The binder covers a mixed surface on an archaeal Holliday junction resolvase, an enzyme that cuts four-way DNA junctions. Strands bearing hydrophobic side chains run through this surface, bordered by loops and helices with polar and charged groups. The starting design, an 83-residue minibinder, lays its first and third helices across it.

Target sequence: MGVDYERELKKLLEGDMAQLARMKKTCDAHECAGFEVMESFPFMVIRGAGSFGTDLVALRGELSFPIEVKSSIHPKIYLSQPRLKEQLEMFLEDCIRANTFPIYAFRLKGRKGDPWRVFTIELEGLRYFSRILNRKIPSLRETPGGNYVMEWSQGMPLSDLLREIGRICSSVG

Starting binder sequence: MSKSEDEEDEKKEMVESMMNQFKGFFKILEKQVKDPESKKKLEKIYEKAMRLFEENPNNPAKVLEELQKVYEEIKEIFEKKED

Folding the sequences together gives this model.
Amino acid sequence: MGVDYERELKKLLEGDMAQLARMKKTCDAHECAGFEVMESFPFMVIRGAGSFGTDLVALRGELSFPIEVKSSIHPKIYLSQPRLKEQLEMFLEDCIRANTFPIYAFRLKGRKGDPWRVFTIELEGLRYFSRILNRKIPSLRETPGGNYVMEWSQGMPLSDLLREIGRICSSVG
Amino acid sequence: MSKSEDEEDEKKEMVESMMNQFKGFFKILEKQVKDPESKKKLEKIYEKAMRLFEENPNNPAKVLEELQKVYEEIKEIFEKKED
Repeated sequence: MGVDYERELKKLLEGDMAQLARMKKTCDAHECAGFEVMESFPFMVIRGAGSFGTDLVALRGELSFPIEVKSSIHPKIYLSQPRLKEQLEMFLEDCIRANTFPIYAFRLKGRKGDPWRVFTIELEGLRYFSRILNRKIPSLRETPGGNYVMEWSQGMPLSDLLREIGRICSSVG
Repeated sequence: MSKSEDEEDEKKEMVESMMNQFKGFFKILEKQVKDPESKKKLEKIYEKAMRLFEENPNNPAKVLEELQKVYEEIKEIFEKKED
């Protein structure tokens, strides 16, 4: 049976000690420090019901965002669906209205160290912490034909994102 | 260091951001609930959250503390405890 990477990411974001320990086994000190942030500032994570762009919904008072999860043995994934642009446009309007942005989380299979990379879509009109993070996370690259591609090596390591979240959560109050 | 209008505006913006995110995610999550009893619980949670934002328009620390409890109540409706 295939590995459920949605569950892996959910448990990491929830600060599940067993999942964090398993992830850290092949990580260097820098990566470990990132994952350890979830011990202090875990999210409430809900698995979505198959809605576009919401495989997971990560919730905290400081920051919340929807997450789409992708996995592959190959370091590149193309996003090319006939109605992708239309569905994405509607979804992004909902994100802006909620002062959030989508996370596209790419899990590379068989990778030692932090195997997760994150991407977003750059949005205008975001405020405060959402604006800060949206600008730091690399955007999905649009192809000439209007589709998208994720190259694993060009994404932000999840451990780096978690360190930024830790900085934000520590700064409140 | 004394507080300024800029600092107060930043706190209000932060609370507005928290409120907007809550409303957006609540709408997404509410659509996934079919059970009438659970829908009723969610409506009460929404009303509680709105009062929290109204009563604390420039106090993000208080909002953050209480909002985390609100999200836990919502999660309990969607997912059973594993413990």

All structures and effects described here come from computation, not from experiment. Each round mutates the binder and is compared with the parent sequence, the best design up to that point.

## Round 1: Positions 25, 68 and 74

Tyrosine in place of Phe25, histidine in place of Gln68 and leucine in place of Ile74 are predicted to weaken binding greatly. Phe25 sits against target Val57, Leu59, Ser64, Phe65, Pro66 and Thr100. Tyrosine keeps these neighbors and adds hydrogen bonds, but its hydroxyl may be costly to bury. The other mutations remove only marginal contacts.

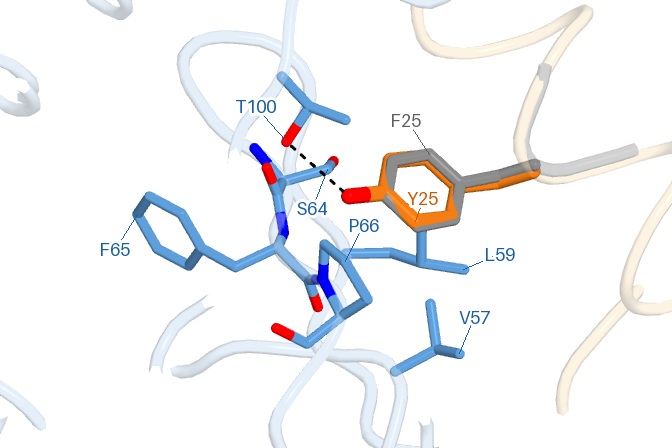
Tyrosine in place of Phe25 near target Val57, Leu59, Phe65 and Thr100, with the old side chain gray, the new one orange and target residues blue. These views use one predicted model apiece and draw its polar contacts as dashes; the text follows the consensus of the predictions, so the two can differ.

## Round 2: Positions 17, 64 and 75

With glutamate in place of both Ser17 and Lys75, and methionine in place of Leu64, the modelled interface deteriorates. Glu17 gains a salt bridge to target Arg127, and Met64 reaches target Val172. Glu75 pairs with target Lys10 but lies near target Glu14, the lysine's former partner, so the charge reversal trades one repulsion for another.

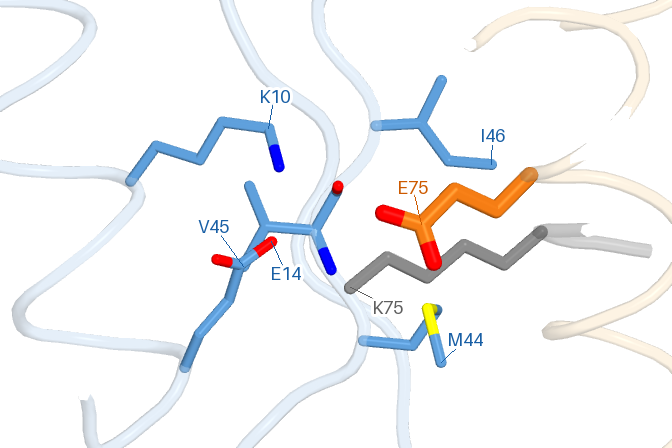
Glutamate in place of Lys75, with target Lys10, Glu14, Met44 and Ile46.

## Round 3: Positions 29 and 79

Lysine in place of Leu29 and tyrosine in place of Glu79 are computed to be strongly unfavorable. No reliable binding mode emerges. Leu29 rests on target Ile46 in the parent, and a charge may suit that hydrophobic spot poorly.

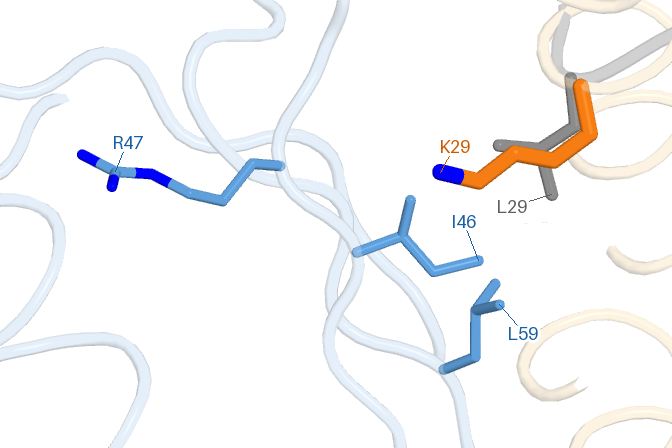
Lysine in place of Leu29, overlaid on the parent's pose, with target Ile46, Arg47 and Leu59.

## Round 4: Positions 24, 25 and 67

Alanine in place of Gly24, leucine in place of Phe25 and isoleucine in place of Leu67 are predicted to be highly deleterious. The binder's placement becomes uncertain. Gly24 and Leu67 only graze the target in the parent, so suspicion falls on the lost aromatic ring.

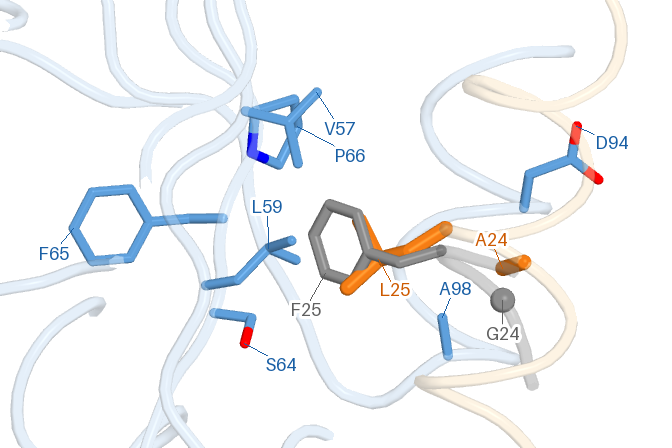
Leucine in place of Phe25 and alanine in place of Gly24, with target Val57, Leu59, Phe65 and Ala98.

## Round 5: Positions 17, 21 and 79

Given tyrosine in place of Ser17, aspartate in place of Gln21 and phenylalanine in place of Glu79, the modelled interaction gets much weaker. Again no dependable complex forms. The parent's Gln21 hydrogen-bonds to the backbone of target Ser64 and Asn99, and aspartate, lacking a side-chain donor, may be unable to substitute.

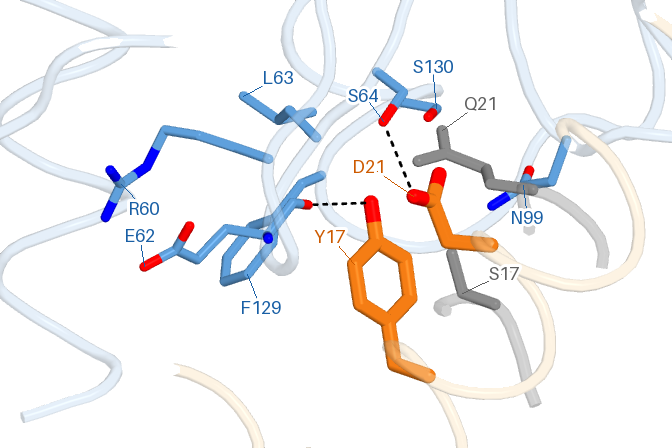
Aspartate in place of Gln21 and tyrosine in place of Ser17, with target Ser64, Asn99 and Phe129.

## Round 6: Positions 16 and 77

Serine in place of Glu16 and valine in place of Ile77 are predicted to be neutral. Glu16 only brushes target Arg127, and position 77 makes no lasting contact, so little is at stake.

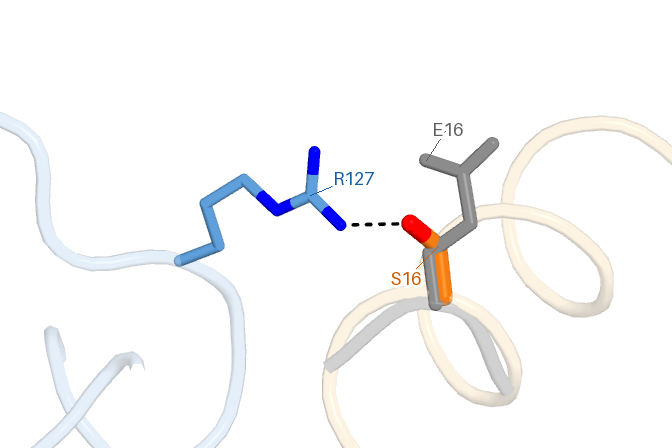
Serine in place of Glu16, with target Arg127.

## Round 7: Positions 61 and 78

Lysine in place of Ala61 and valine in place of Phe78 are predicted to strengthen binding. Both lie in the third helix. Lys61 just reaches target Val172 and Gly173, while Val78 largely withdraws from target Ile46, which binder Glu79 now contacts. These modest shifts do not clearly explain the gain. Both mutations enter the parent sequence.

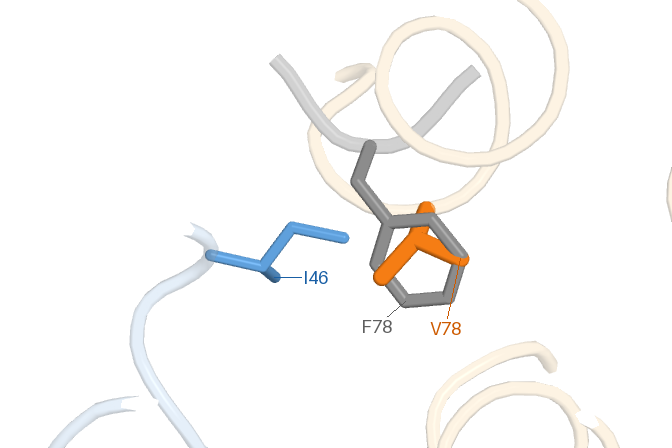
Valine in place of Phe78, with target Ile46.

## Round 8: Position 64

With valine in place of Leu64, the modelled interface improves, and the mutation is kept. Valine lies against target Gly61 and Glu62, as leucine did. Elsewhere, binder Phe25 and Ile28 gain contact with target Phe52, suggesting that the shorter side chain lets the binder settle differently.

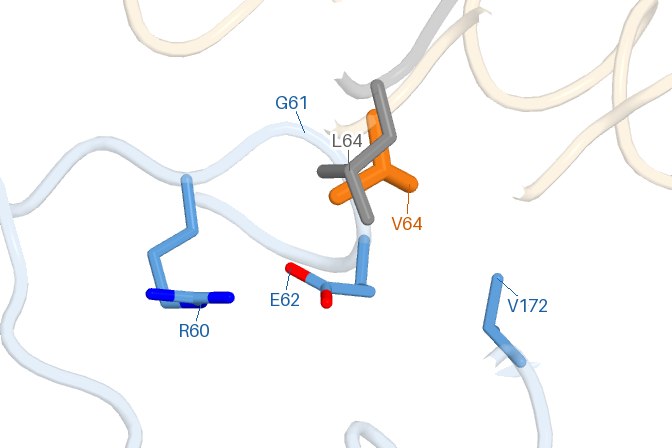
Valine in place of Leu64, with target Gly61, Glu62 and Val172.

## Round 9: Positions 24 and 25

Valine in place of Gly24 and serine in place of Phe25 are predicted to weaken binding sharply. Val24 gains packing against target Arg97 and Ala98, but Ser25 retains only a faint contact with target Leu59. Vacating the ring's hydrophobic site is the likely cost.

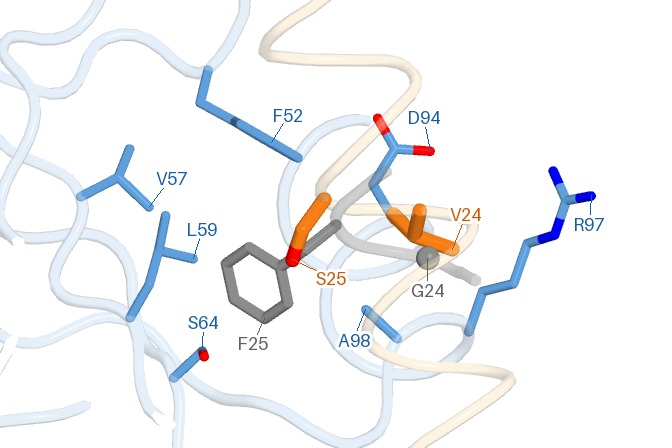
Serine in place of Phe25 and valine in place of Gly24, with target Phe52, Leu59, Arg97 and Ala98.

## Round 10: Positions 28, 31 and 82

Methionine in place of Ile28, arginine in place of Lys31 and glutamine in place of Glu82 leave predicted binding essentially unchanged. Met28 extends beyond target Phe52 to Ser51 and Val57, and Arg31 preserves lysine's contact with target Ser51. Gln82 loses a salt bridge to target Arg47.

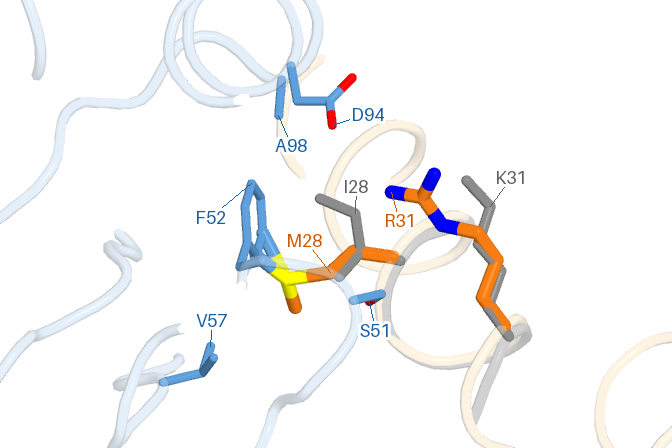
Methionine in place of Ile28 and arginine in place of Lys31, with target Ser51, Phe52 and Val57.

## Round 11: Positions 60, 64 and 79

Histidine in place of Pro60, isoleucine in place of Val64 and lysine in place of Glu79 are computed to be neutral. Ile64 adds contact with target Val172, but Lys79 leaves target Ile46, and the first helix loses its packing on target Phe52. Gains and losses may cancel.

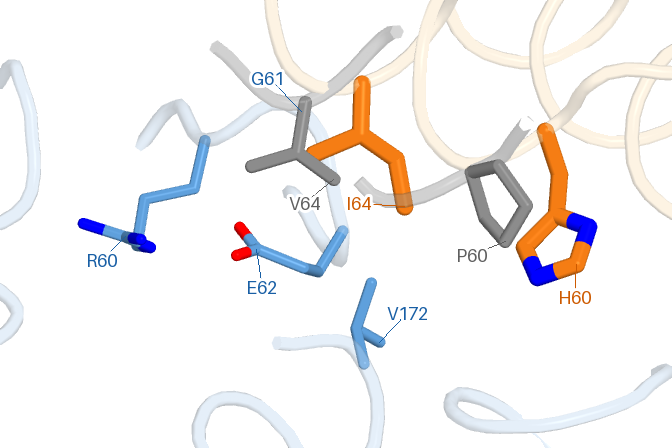
Isoleucine in place of Val64 and histidine in place of Pro60, with target Gly61, Glu62 and Val172.

## Round 12: Positions 25, 28 and 67

With tyrosine in place of Phe25, leucine in place of Ile28 and lysine in place of Leu67, the modelled interface deteriorates severely. Tyr25 hydrogen-bonds to target Thr100 but loses target Phe52 and Pro66. Leu28 broadens its packing, and Lys67 bonds to the backbone of target Gly61. Tyrosine is shared with round 1, which implicates it without isolating it.

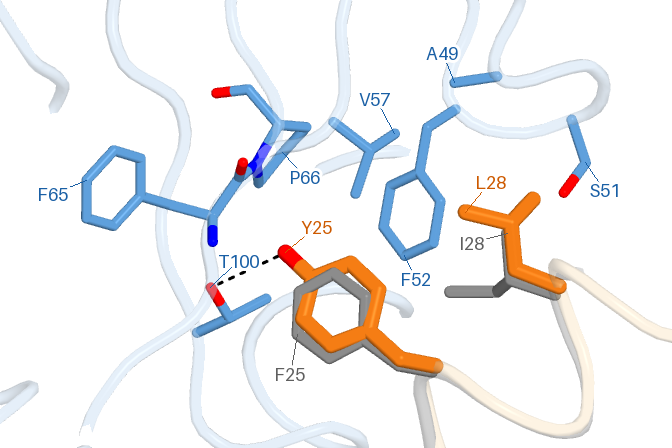
Tyrosine in place of Phe25 and leucine in place of Ile28, with target Phe52, Val57, Pro66 and Thr100.

## Round 13: Positions 29, 31 and 71

Tyrosine in place of Leu29, with glutamine in place of both Lys31 and Tyr71, makes little predicted difference. Tyr29 shifts from target Ile46 to Gly50, and Gln31 leaves target Ser51. Gln71 exchanges packing on target Met44, Leu59 and Arg60 for a hydrogen bond to that arginine's backbone, which may partly compensate.

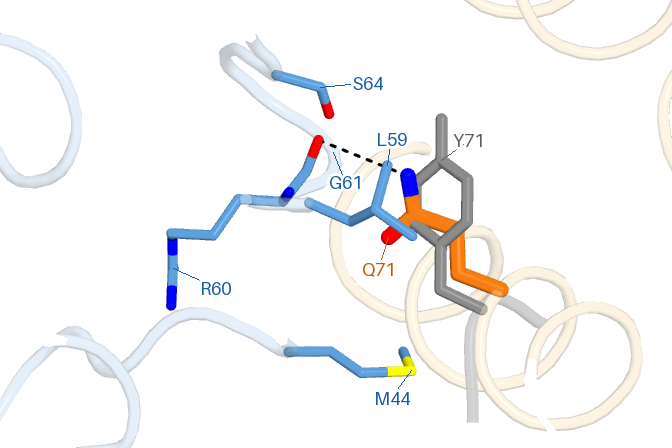
Glutamine in place of Tyr71, with target Met44, Leu59 and Arg60.

## Round 14: Position 82

Glutamine in place of Glu82, this time alone, is predicted to be neutral. The salt bridge to target Arg47 disappears. An ion pair from the binder's terminal loop is probably too exposed and mobile to contribute much.

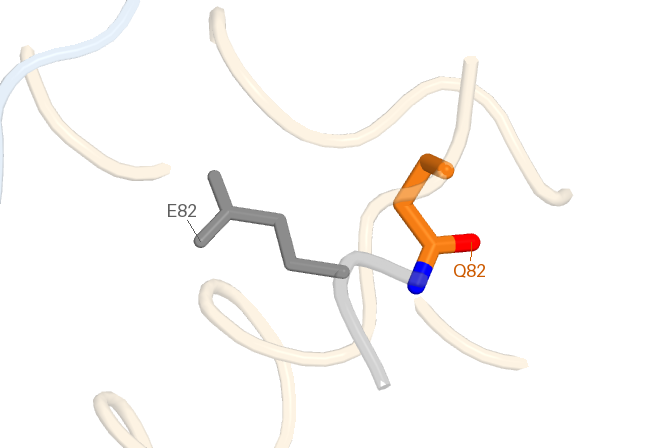
Glutamine in place of Glu82, with the parent overlaid on the new pose and no target residue near enough to draw.

## Round 15: Positions 21, 29 and 31

Alanine in place of Gln21, phenylalanine in place of Leu29 and serine in place of Lys31 are computed to be unfavorable. Phe29 spreads across target Met44, Ile46 and Leu59, while Ser31 hardly reaches the target. Ala21 forfeits the hydrogen bonds to the backbone of target Ser64 and Asn99, plausibly the main loss.

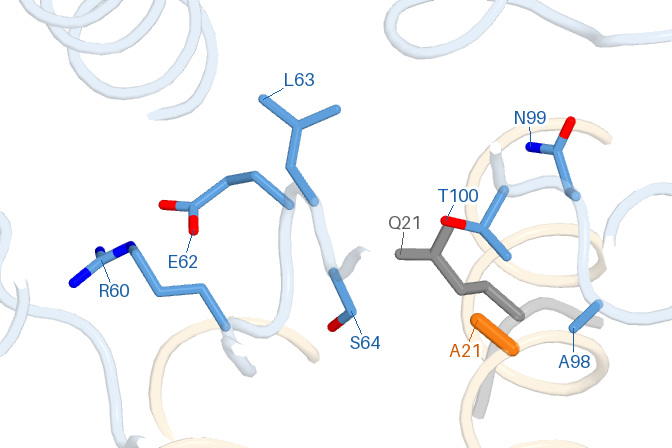
Alanine in place of Gln21, with target Ser64, Ala98 and Asn99.

## Round 16: Positions 1 and 17

With histidine in place of Met1 and glycine in place of Ser17, the modelled interaction holds steady. Position 1 stays clear of the target. Gly17 bonds to target Asn99 through its backbone, so the serine hydroxyl appears dispensable.

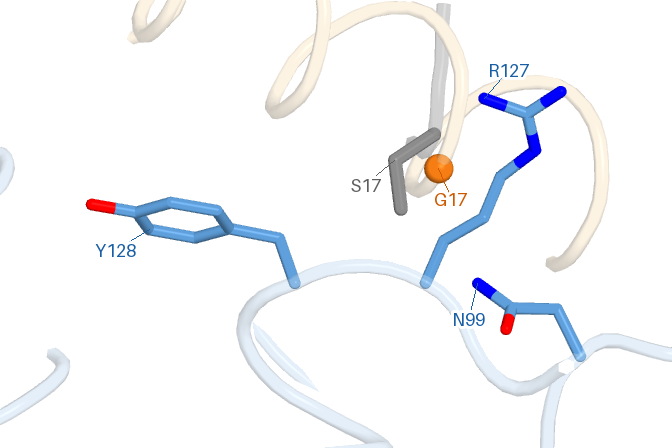
Glycine in place of Ser17, with target Asn99, Arg127 and Tyr128.

## Round 17: Positions 20, 21 and 28

Glutamine in place of Asn20, asparagine in place of Gln21 and methionine in place of Ile28 are predicted to be beneficial, and all are carried forward. The longer Gln20 forms new hydrogen bonds to the backbone of target Ile96 and Arg97. Asn21 keeps the backbone bonds to target Ser64 and Asn99 and adds target Ala98. Met28 extends beyond target Phe52 to Ala49, Ser51 and Val57. Since Met28 also appears in the neutral round 10, the amides may matter more, though neither is tested alone.

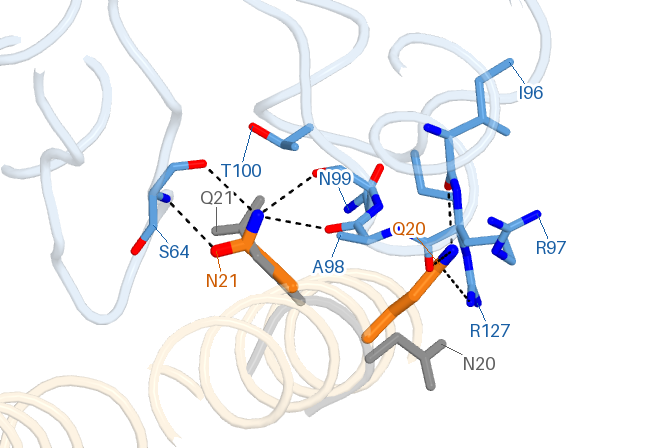
Asparagine in place of Gln21 and glutamine in place of Asn20, with target Ser64, Ile96, Arg97, Ala98 and Asn99.

## Round 18: Positions 10, 28 and 79

Aspartate in place of Glu10, with phenylalanine in place of both Met28 and Glu79, leaves the modelled interface about as good as before. Asp10 still touches target Tyr128 but loses the hydrogen bond. Phe28 keeps most of methionine's contacts, and Phe79 settles on target Ile46, perhaps offsetting that loss.

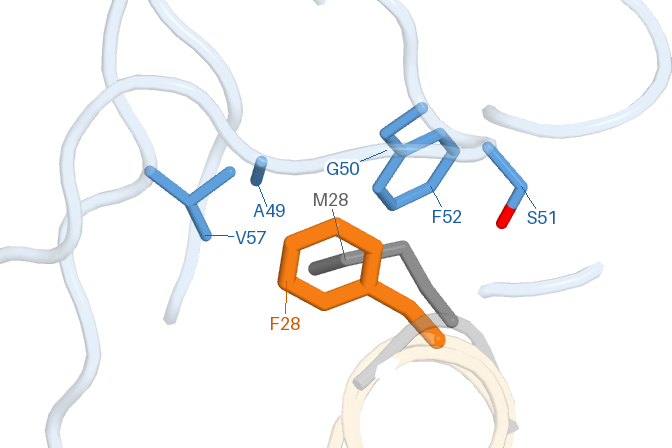
Phenylalanine in place of Met28, with target Ala49, Phe52 and Val57.

## What the predictions favor

The best design is that of round 17. It carries Gln20, Asn21, Met28, Lys61, Val64 and Val78, and its confidently modelled interface is far better than the starting one.

Final binder sequence: MSKSEDEEDEKKEMVESMMQNFKGFFKMLEKQVKDPESKKKLEKIYEKAMRLFEENPNNPKKVVEELQKVYEEIKEIVEKKED

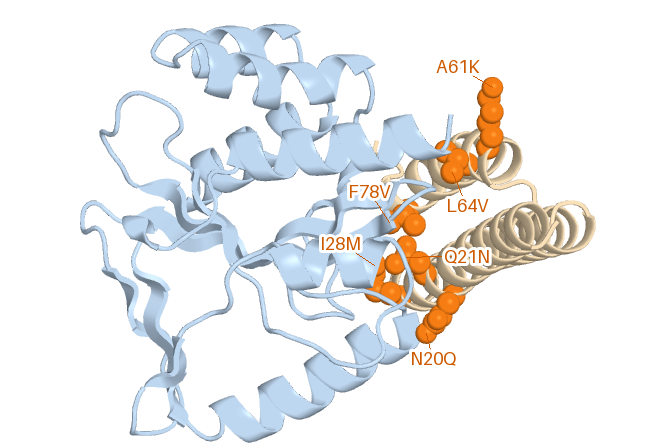
The final complex, with the target pale blue, the binder pale orange and side chains that differ from the start as orange spheres.

The predictions favor phenylalanine at binder position 25, in the largely hydrophobic site around target Phe52, Val57, Leu59, Phe65 and Pro66. Beside it, they favor amides at binder positions 20 and 21, which hydrogen-bond to the target backbone at Ser64 and from Ile96 to Asn99. Hydrophobic side chains at binder positions 28 and 29 extend the packing, with some latitude in shape.

On the third helix, valine is preferred to leucine at position 64, against the target's Gly61–Glu62 loop. Binder Tyr71 and Lys75 cover target Met44, and the lysine pairs with target Glu14, although the tyrosine appears replaceable.

Tyrosine, leucine or serine at binder position 25, aspartate or alanine at 21, lysine at 29 and glutamate at 75 are best avoided, with the caveat that each is seen only alongside other mutations. The peripheral salt bridge to target Arg47 adds little, and extra hydrogen bonds do not rescue designs that lose the central phenylalanine.